Antibody variants against an archaeal four helix bundle protein

The target is a four helix bundle protein from Candidatus Bathyarchaeota archaeon, possibly a single domain of it.

Target sequence: MKESEILIKAFKLEAQRKPYERIFIGFKTYTYKEFASLLDNHQKLDKETKKLIQSFLNQALKMFRENEEFRNRMKMLAGVK

Starting antibody Fv, numbered sequentially along each chain: VH: QVQLVQSGAEVKKPGSSVKVSCKASGGSISIDIYSWVRQAPGQGLEWMGWIDPDLDTTNYAQKFQGRVIITADESSNTAYMELNSLKSEDTAVYYCAKYNANIYDDRPFNFLPVLDIWGQGTMVTVSS VL: DIVLTQTPLSLPVSLGDQASISCRSSQSLVDGDGNLFFHWYLQKPGQSPKLLIYKVSNRASGVPDRFSGSGSGTDFTLKISRVEAEDLGVYFCSQSDLSPRLTFGAGTKLELK

All structures and binding outcomes here are computed predictions, not measurements.

What happens on changing heavy Phe111 to Leu? This CDR-H3 ring lies against target Ile23, Ile25, Phe56, Gln59, Ala60 and Met63.

Prediction: The variant ranks worse than the start and cannot be placed reliably. Leucine may be too small for this largely hydrophobic patch.

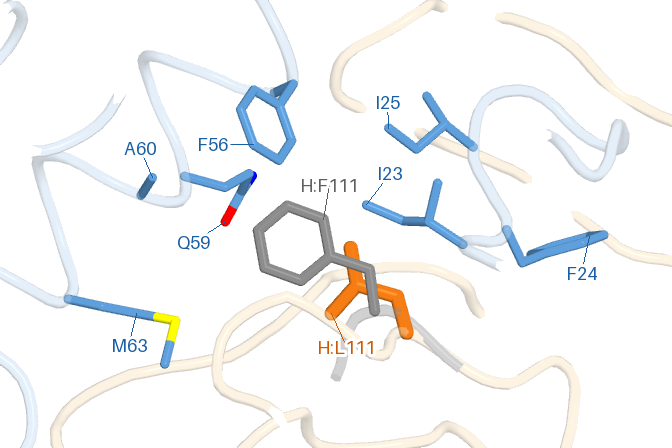
Heavy Phe111 (old, gray) to Leu (new, orange), with target residues including Ile23, Phe56 and Met63 in blue. Throughout, dashed lines are the polar contacts of just the one model drawn; some don't hold up in repeat predictions, and the text doesn't count them.

What about heavy Asp52 to Ser with light Phe37 to Val? The aspartate touches target Phe27, and the phenylalanine target Arg22 and Thr29.

Prediction: The modelled interaction gets weaker. Ser52 has no lasting partner and Val37 only grazes target Phe24, suggesting that the shorter side chains leave gaps.

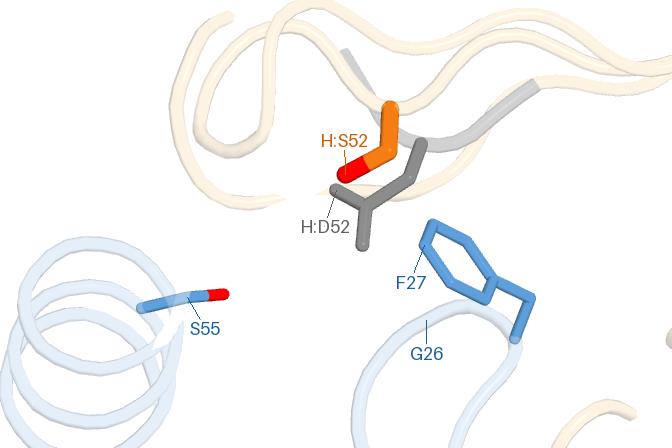
Heavy Asp52 to Ser, with target Gly26, Phe27 and Ser55.

What if light Phe37 to Val accompanies light Pro100 to Glu instead? The proline rests on target Phe27.

Prediction: A weaker binder is expected. Its placement is uncertain, so contacts cannot explain why.

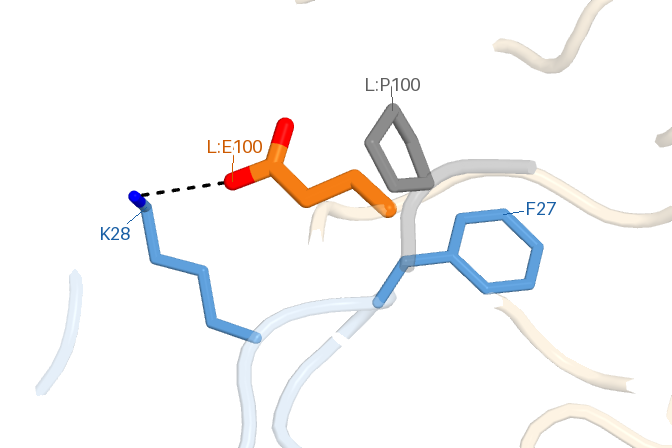
Light Pro100 to Glu, with target Phe27 and Lys28.

How does light Ser99 to Trp fare? This CDR-L3 serine touches target Phe24.

Prediction: It ranks better and becomes the current lead. Trp99 keeps target Phe24, adds Phe27 and hydrogen bonds to the Gly26 backbone. Its broad ring probably covers this aromatic surface as serine cannot.

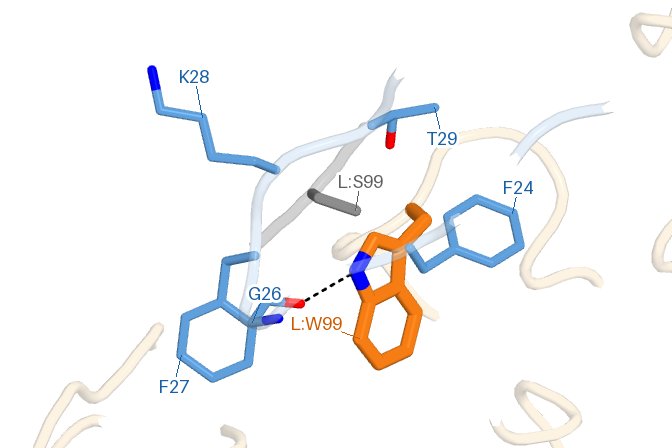
Light Ser99 to Trp, with target Phe24, Gly26 and Phe27.

What follows from heavy Trp50 to Ile, Asp106 to Gln and Arg107 to Tyr? The old residues respectively touch target Phe27, make a backbone hydrogen bond to Arg73 and form a salt bridge with Glu21.

Prediction: The changes are predicted to be tolerated, without gain, and are not kept. Ile50 still meets target Phe27, Gln106 brushes Arg73, and Tyr107 hydrogen bonds to Glu21, perhaps compensating for the salt bridge.

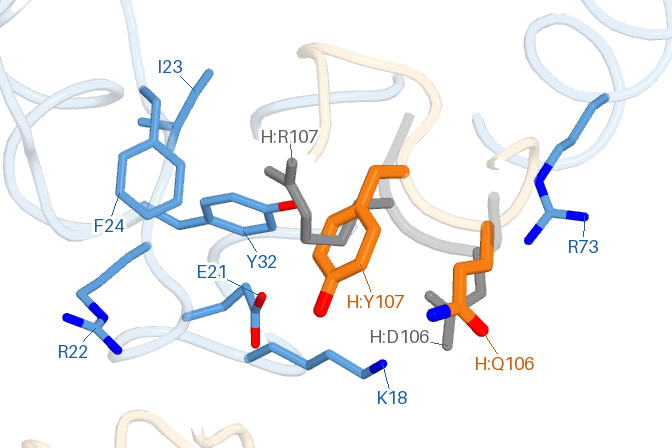
Heavy Arg107 to Tyr and Asp106 to Gln, with target Glu21 and Arg73.

What about heavy Tyr104 to Arg with light Asp33 to His? The tyrosine hydrogen bonds to target Arg73; the aspartate touches target Lys18 and bonds to the Tyr20 and Glu21 backbones.

Prediction: The variant ranks about level, and the current lead stays. Arg104 has no stable contact and His33 touches only target Tyr20, so the old bonds seem dispensable here.

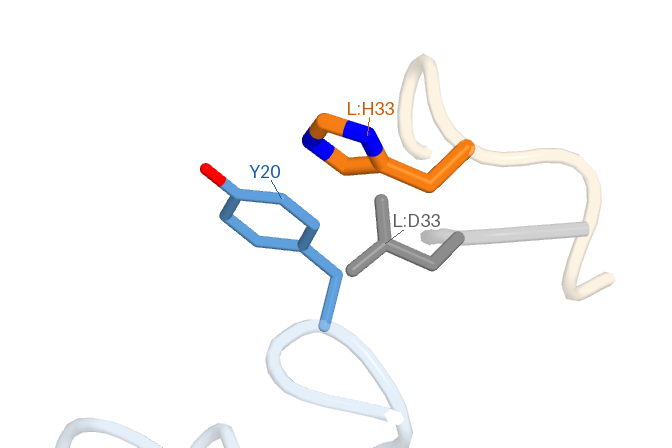
Light Asp33 to His by target Tyr20, with the old binder overlaid on the new pose.

What comes of heavy Ser30 to Gly, heavy Phe109 to Leu and light Pro100 to Ala? The serine grazes target Lys62, the phenylalanine sits among target Ala10, Phe11, Phe56 and Met74, and the proline meets target Phe27.

Prediction: The variant ranks far worse, with no dependable placement. Leucine may underfill the hydrophobic pocket between the helices, though its effect is not isolated.

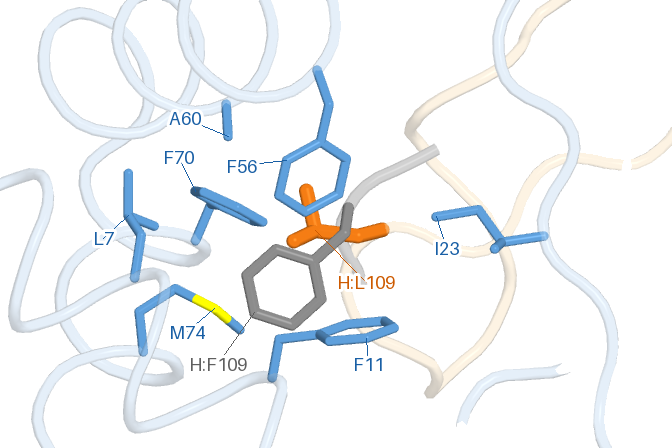
Heavy Phe109 to Leu, with target Phe11, Phe56 and Met74.

How do heavy Ser28 to Thr, heavy Leu55 to Phe and light Asp97 to Asn fare? The serine brushes target Lys62 and Glu66, the leucine lies along target Lys51, Leu52 and Ser55, and the aspartate forms a salt bridge with target Arg22.

Prediction: A much weaker binder is expected. Thr28 remains peripheral, Phe55 loses target Ser55, and Asn97 has no lasting partner. Removing the charge that pairs with target Arg22 is a plausible contributor.

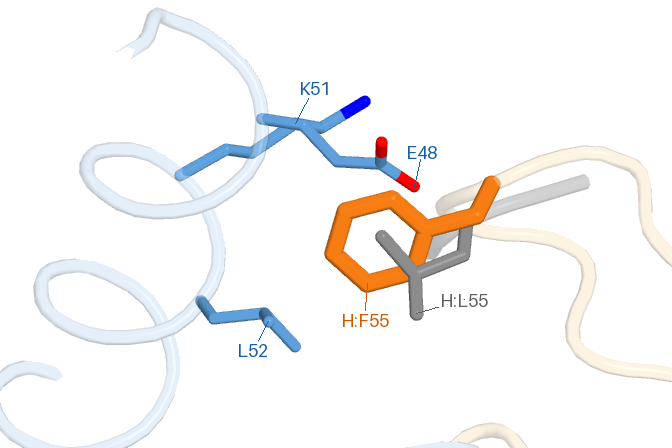
Heavy Leu55 to Phe by target Glu48, Lys51 and Leu52, with the old binder overlaid on the new pose.

What about heavy Phe109 to Tyr with light Asp33 to Asn and Pro100 to Leu? The old residues respectively occupy the pocket by target Phe11, bond to the target Tyr20 and Glu21 backbones, and touch target Phe27.

Prediction: The combination is predicted to be very damaging, and no reliable complex emerges. Tyrosine's hydroxyl may fit the nonpolar pocket poorly, but the other changes could share the blame.

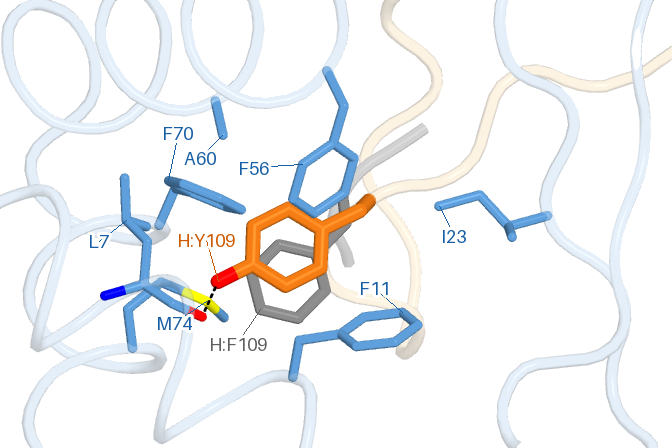
Heavy Phe109 to Tyr, with target Leu7, Phe11, Phe56 and Met74.

How does light Asp33 to Lys fare alone? This CDR-L1 aspartate lies against target loop residues Lys18, Tyr20 and Glu21.

Prediction: It is predicted to destabilize the complex. Lys33 scarcely reaches target Tyr20, and light Val30 loses its bond to target Arg22. Unlike mostly neutral histidine, lysine may be repelled by target Lys18 and Arg22.

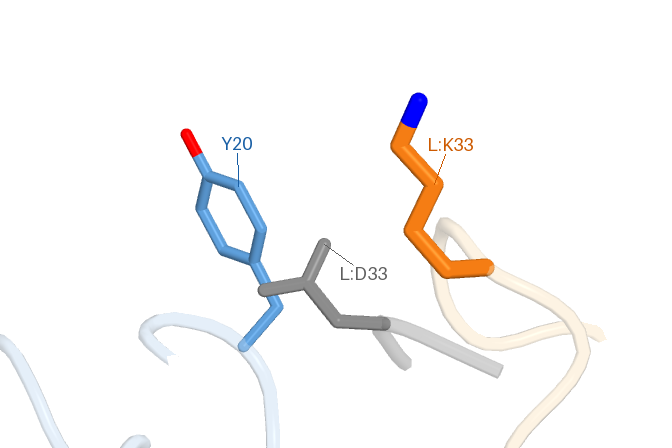
Light Asp33 to Lys by target Tyr20, with the old binder overlaid on the new pose.

What happens with heavy Trp50 to Thr and Asp52 to Lys? Both CDR-H2 residues touch target Phe27.

Prediction: The modelled interaction gets stronger, making this the current lead. Thr50 retains target Phe27, while Lys52 meets target Gly26 and hydrogen bonds to Ser55. Lysine's longer reach to the helix may help, although neither change is tested alone.

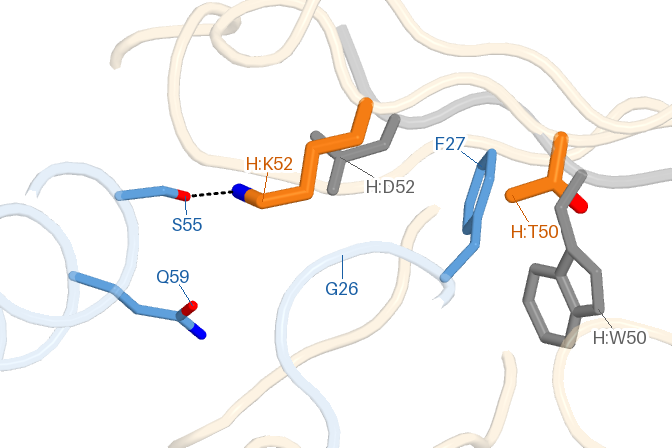
Heavy Asp52 to Lys and Trp50 to Thr, with target Gly26, Phe27 and Ser55.

What about heavy Thr58 to Leu with light Val30 to Tyr and Asp33 to Trp? The threonine grazes target Phe27, the valine makes a backbone hydrogen bond to target Arg22, and the aspartate now forms a salt bridge with that arginine.

Prediction: This variant ranks worse. Leu58 still only grazes, Tyr30 has no stable contact, and Trp33 lies against target Tyr20, Arg22 and Thr31. Light Asp97 also loses its salt bridge, so added bulk probably fails to replace the polar grip on target Arg22.

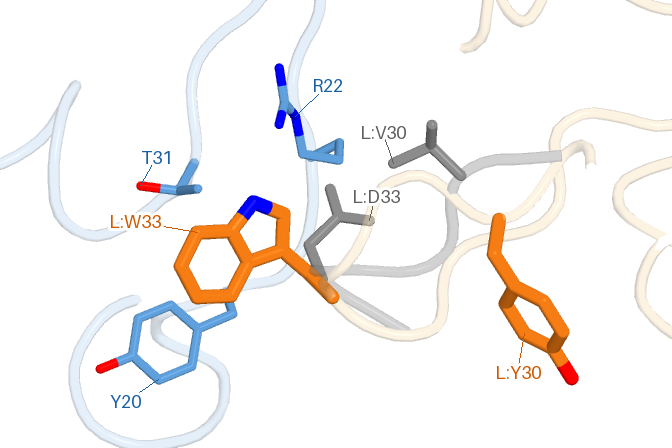
Light Asp33 to Trp and Val30 to Tyr by target Tyr20, Arg22 and Thr31, with the old binder overlaid on the new pose.

What follows from heavy Lys52 to Pro and Tyr104 to Phe? The lysine touches target Gly26 and bonds to Ser55; the tyrosine now has no lasting partner.

Prediction: The pair is predicted to destabilize the complex greatly. Pro52 meets target Phe27 and Phe104 meets target Phe70. Proline cannot supply lysine's hydrogen bond and may distort CDR-H2.

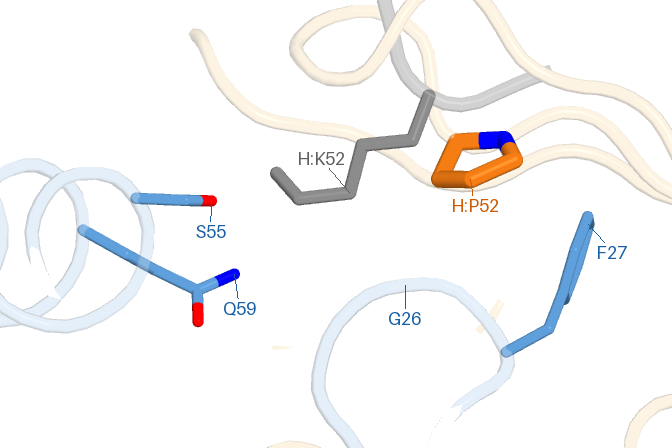
Heavy Lys52 to Pro, with target Gly26, Phe27 and Ser55.

How do heavy Thr50 to Trp, Asn59 to Pro and Tyr99 to Arg fare? The threonine and asparagine touch target Phe27, while the tyrosine makes no consistent contact.

Prediction: The changes are predicted to be advantageous and enter the current lead. Trp50 and Pro59 both rest on target Phe27, and Arg99 only brushes target Gln59. Heavy Ile33 also reaches target Phe27, and heavy Asp56 gains a salt bridge with target Lys51. Better enclosure of the target's ring may contribute, but no single change can be credited.

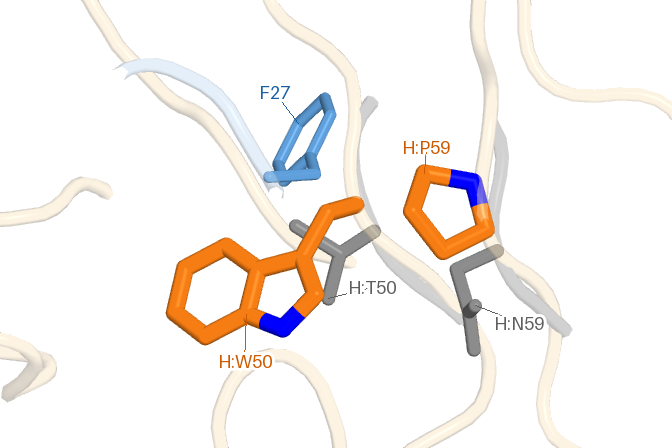
Heavy Thr50 to Trp and Asn59 to Pro, with target Phe27.

What about heavy Lys52 to Arg, heavy Asp54 to Asn and light Phe37 to Ile? Both heavy residues hydrogen bond to target Ser55, and the phenylalanine touches target Arg22 and Phe24.

Prediction: The modelled interaction gets much weaker. With the placement uncertain, contacts offer no explanation, though these sites may demand a precise fit.

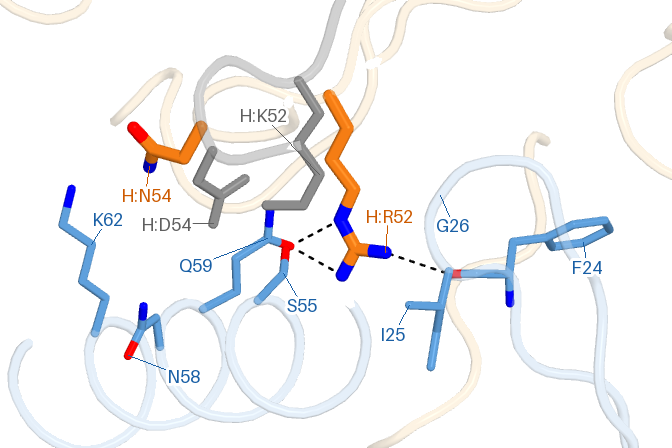
Heavy Lys52 to Arg and Asp54 to Asn, with target Ser55, Asn58 and Gln59.

What comes of heavy Ala101 to Asn with light Asp31 to Asn and Trp99 to Ser? The alanine grazes target Gln59 and Met63, the aspartate has no stable partner, and the tryptophan engages target Phe24, Gly26 and Phe27.

Prediction: The variant ranks far worse. Asn101 gains target Met63 and Asn31 target Arg22, but Ser99 hardly reaches target Phe24. Losing the tryptophan probably matters, given its earlier benefit alone.

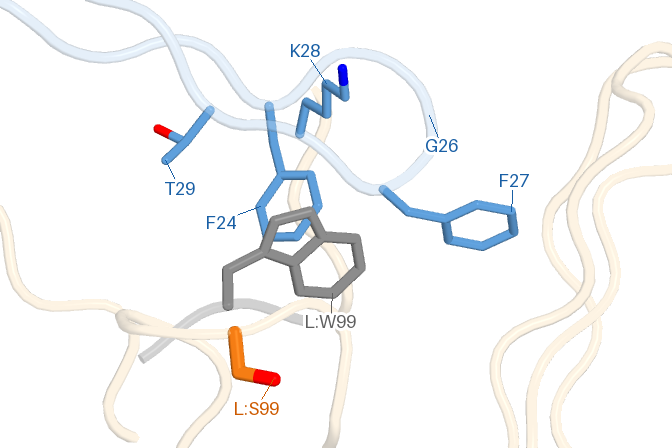
Light Trp99 to Ser, with target Phe24, Gly26 and Phe27.

What about heavy Leu55 to Pro, heavy Phe109 to Val and light Phe37 to Tyr? The old residues respectively lie along target Lys51, Leu52 and Ser55, fill the pocket by target Phe11, and touch target Arg22 and Phe24.

Prediction: This is expected to be a far weaker binder, and it has no trustworthy placement. Valine may leave the pocket partly empty, while proline could bend its loop.

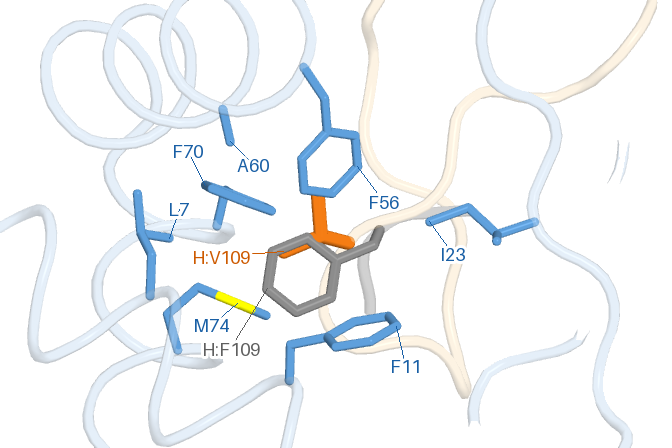
Heavy Phe109 to Val, with target Phe11, Phe56, Phe70 and Met74.

What happens on changing heavy Pro108 to Ser? This CDR-H3 proline touches target Glu14, Arg73, Met74 and Leu77, and makes a backbone hydrogen bond to Tyr32.

Prediction: The change is predicted to be damaging. Ser108 only skims target Glu21, Tyr32 and Arg73. Proline likely provides both nonpolar contact and a stiffer loop.

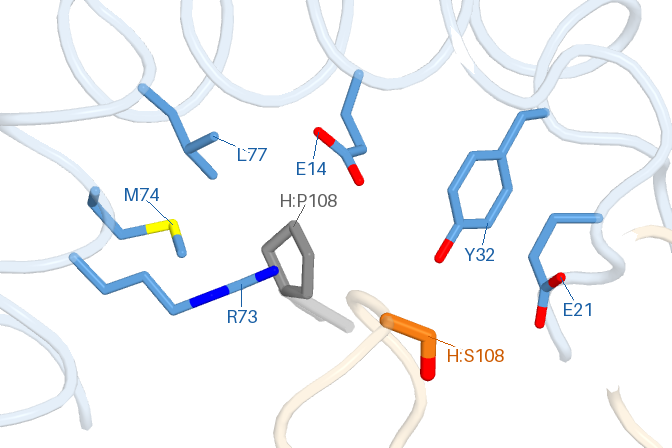
Heavy Pro108 to Ser, with target Glu14, Arg73, Met74 and Leu77.

The best design overall carries light Ser99 to Trp and heavy Asp52 to Lys, Asn59 to Pro and Tyr99 to Arg, with heavy Trp50 restored. It ranks far better than the start, and its interface is predicted with moderate confidence.

Final sequence: VH: QVQLVQSGAEVKKPGSSVKVSCKASGGSISIDIYSWVRQAPGQGLEWMGWIKPDLDTTPYAQKFQGRVIITADESSNTAYMELNSLKSEDTAVYYCAKRNANIYDDRPFNFLPVLDIWGQGTMVTVSS VL: DIVLTQTPLSLPVSLGDQASISCRSSQSLVDGDGNLFFHWYLQKPGQSPKLLIYKVSNRASGVPDRFSGSGSGTDFTLKISRVEAEDLGVYFCSQSDLWPRLTFGAGTKLELK

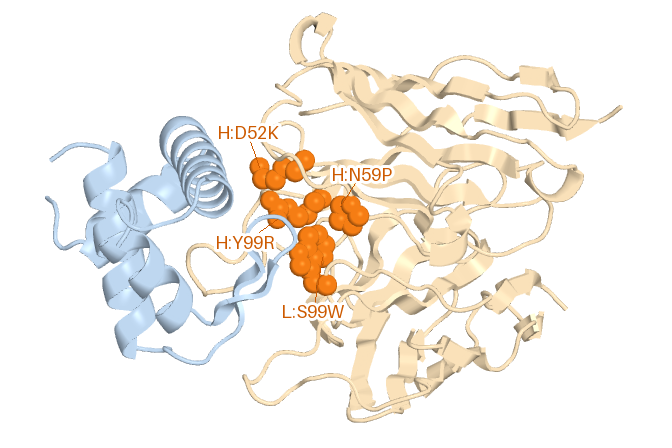
The final complex, with the target pale blue, the binder pale orange and side chains that differ from the start as orange spheres.

The predictions favor a hydrophobic CDR-H3 against the target's helices. Single changes support heavy Pro108 and Phe111, although the latter touches only target Gln59 in the final model. Heavy Phe109 fills a pocket, and every variant replacing it, always alongside other changes, ranks far worse.

Around target Phe24 and Phe27, they favor rings: light Trp99 most clearly, with light Phe37 and Pro100 and heavy Pro59, while heavy position 50 accepts several side chains. Their preferred polar partners are heavy Lys52 and Asp54 for target Ser55, and light Asp33 and Asp97 for target Arg22, though this rests mostly on combined changes. They argue against shrinking the CDR-H3 rings, placing proline at heavy position 52 or putting lysine at light position 33.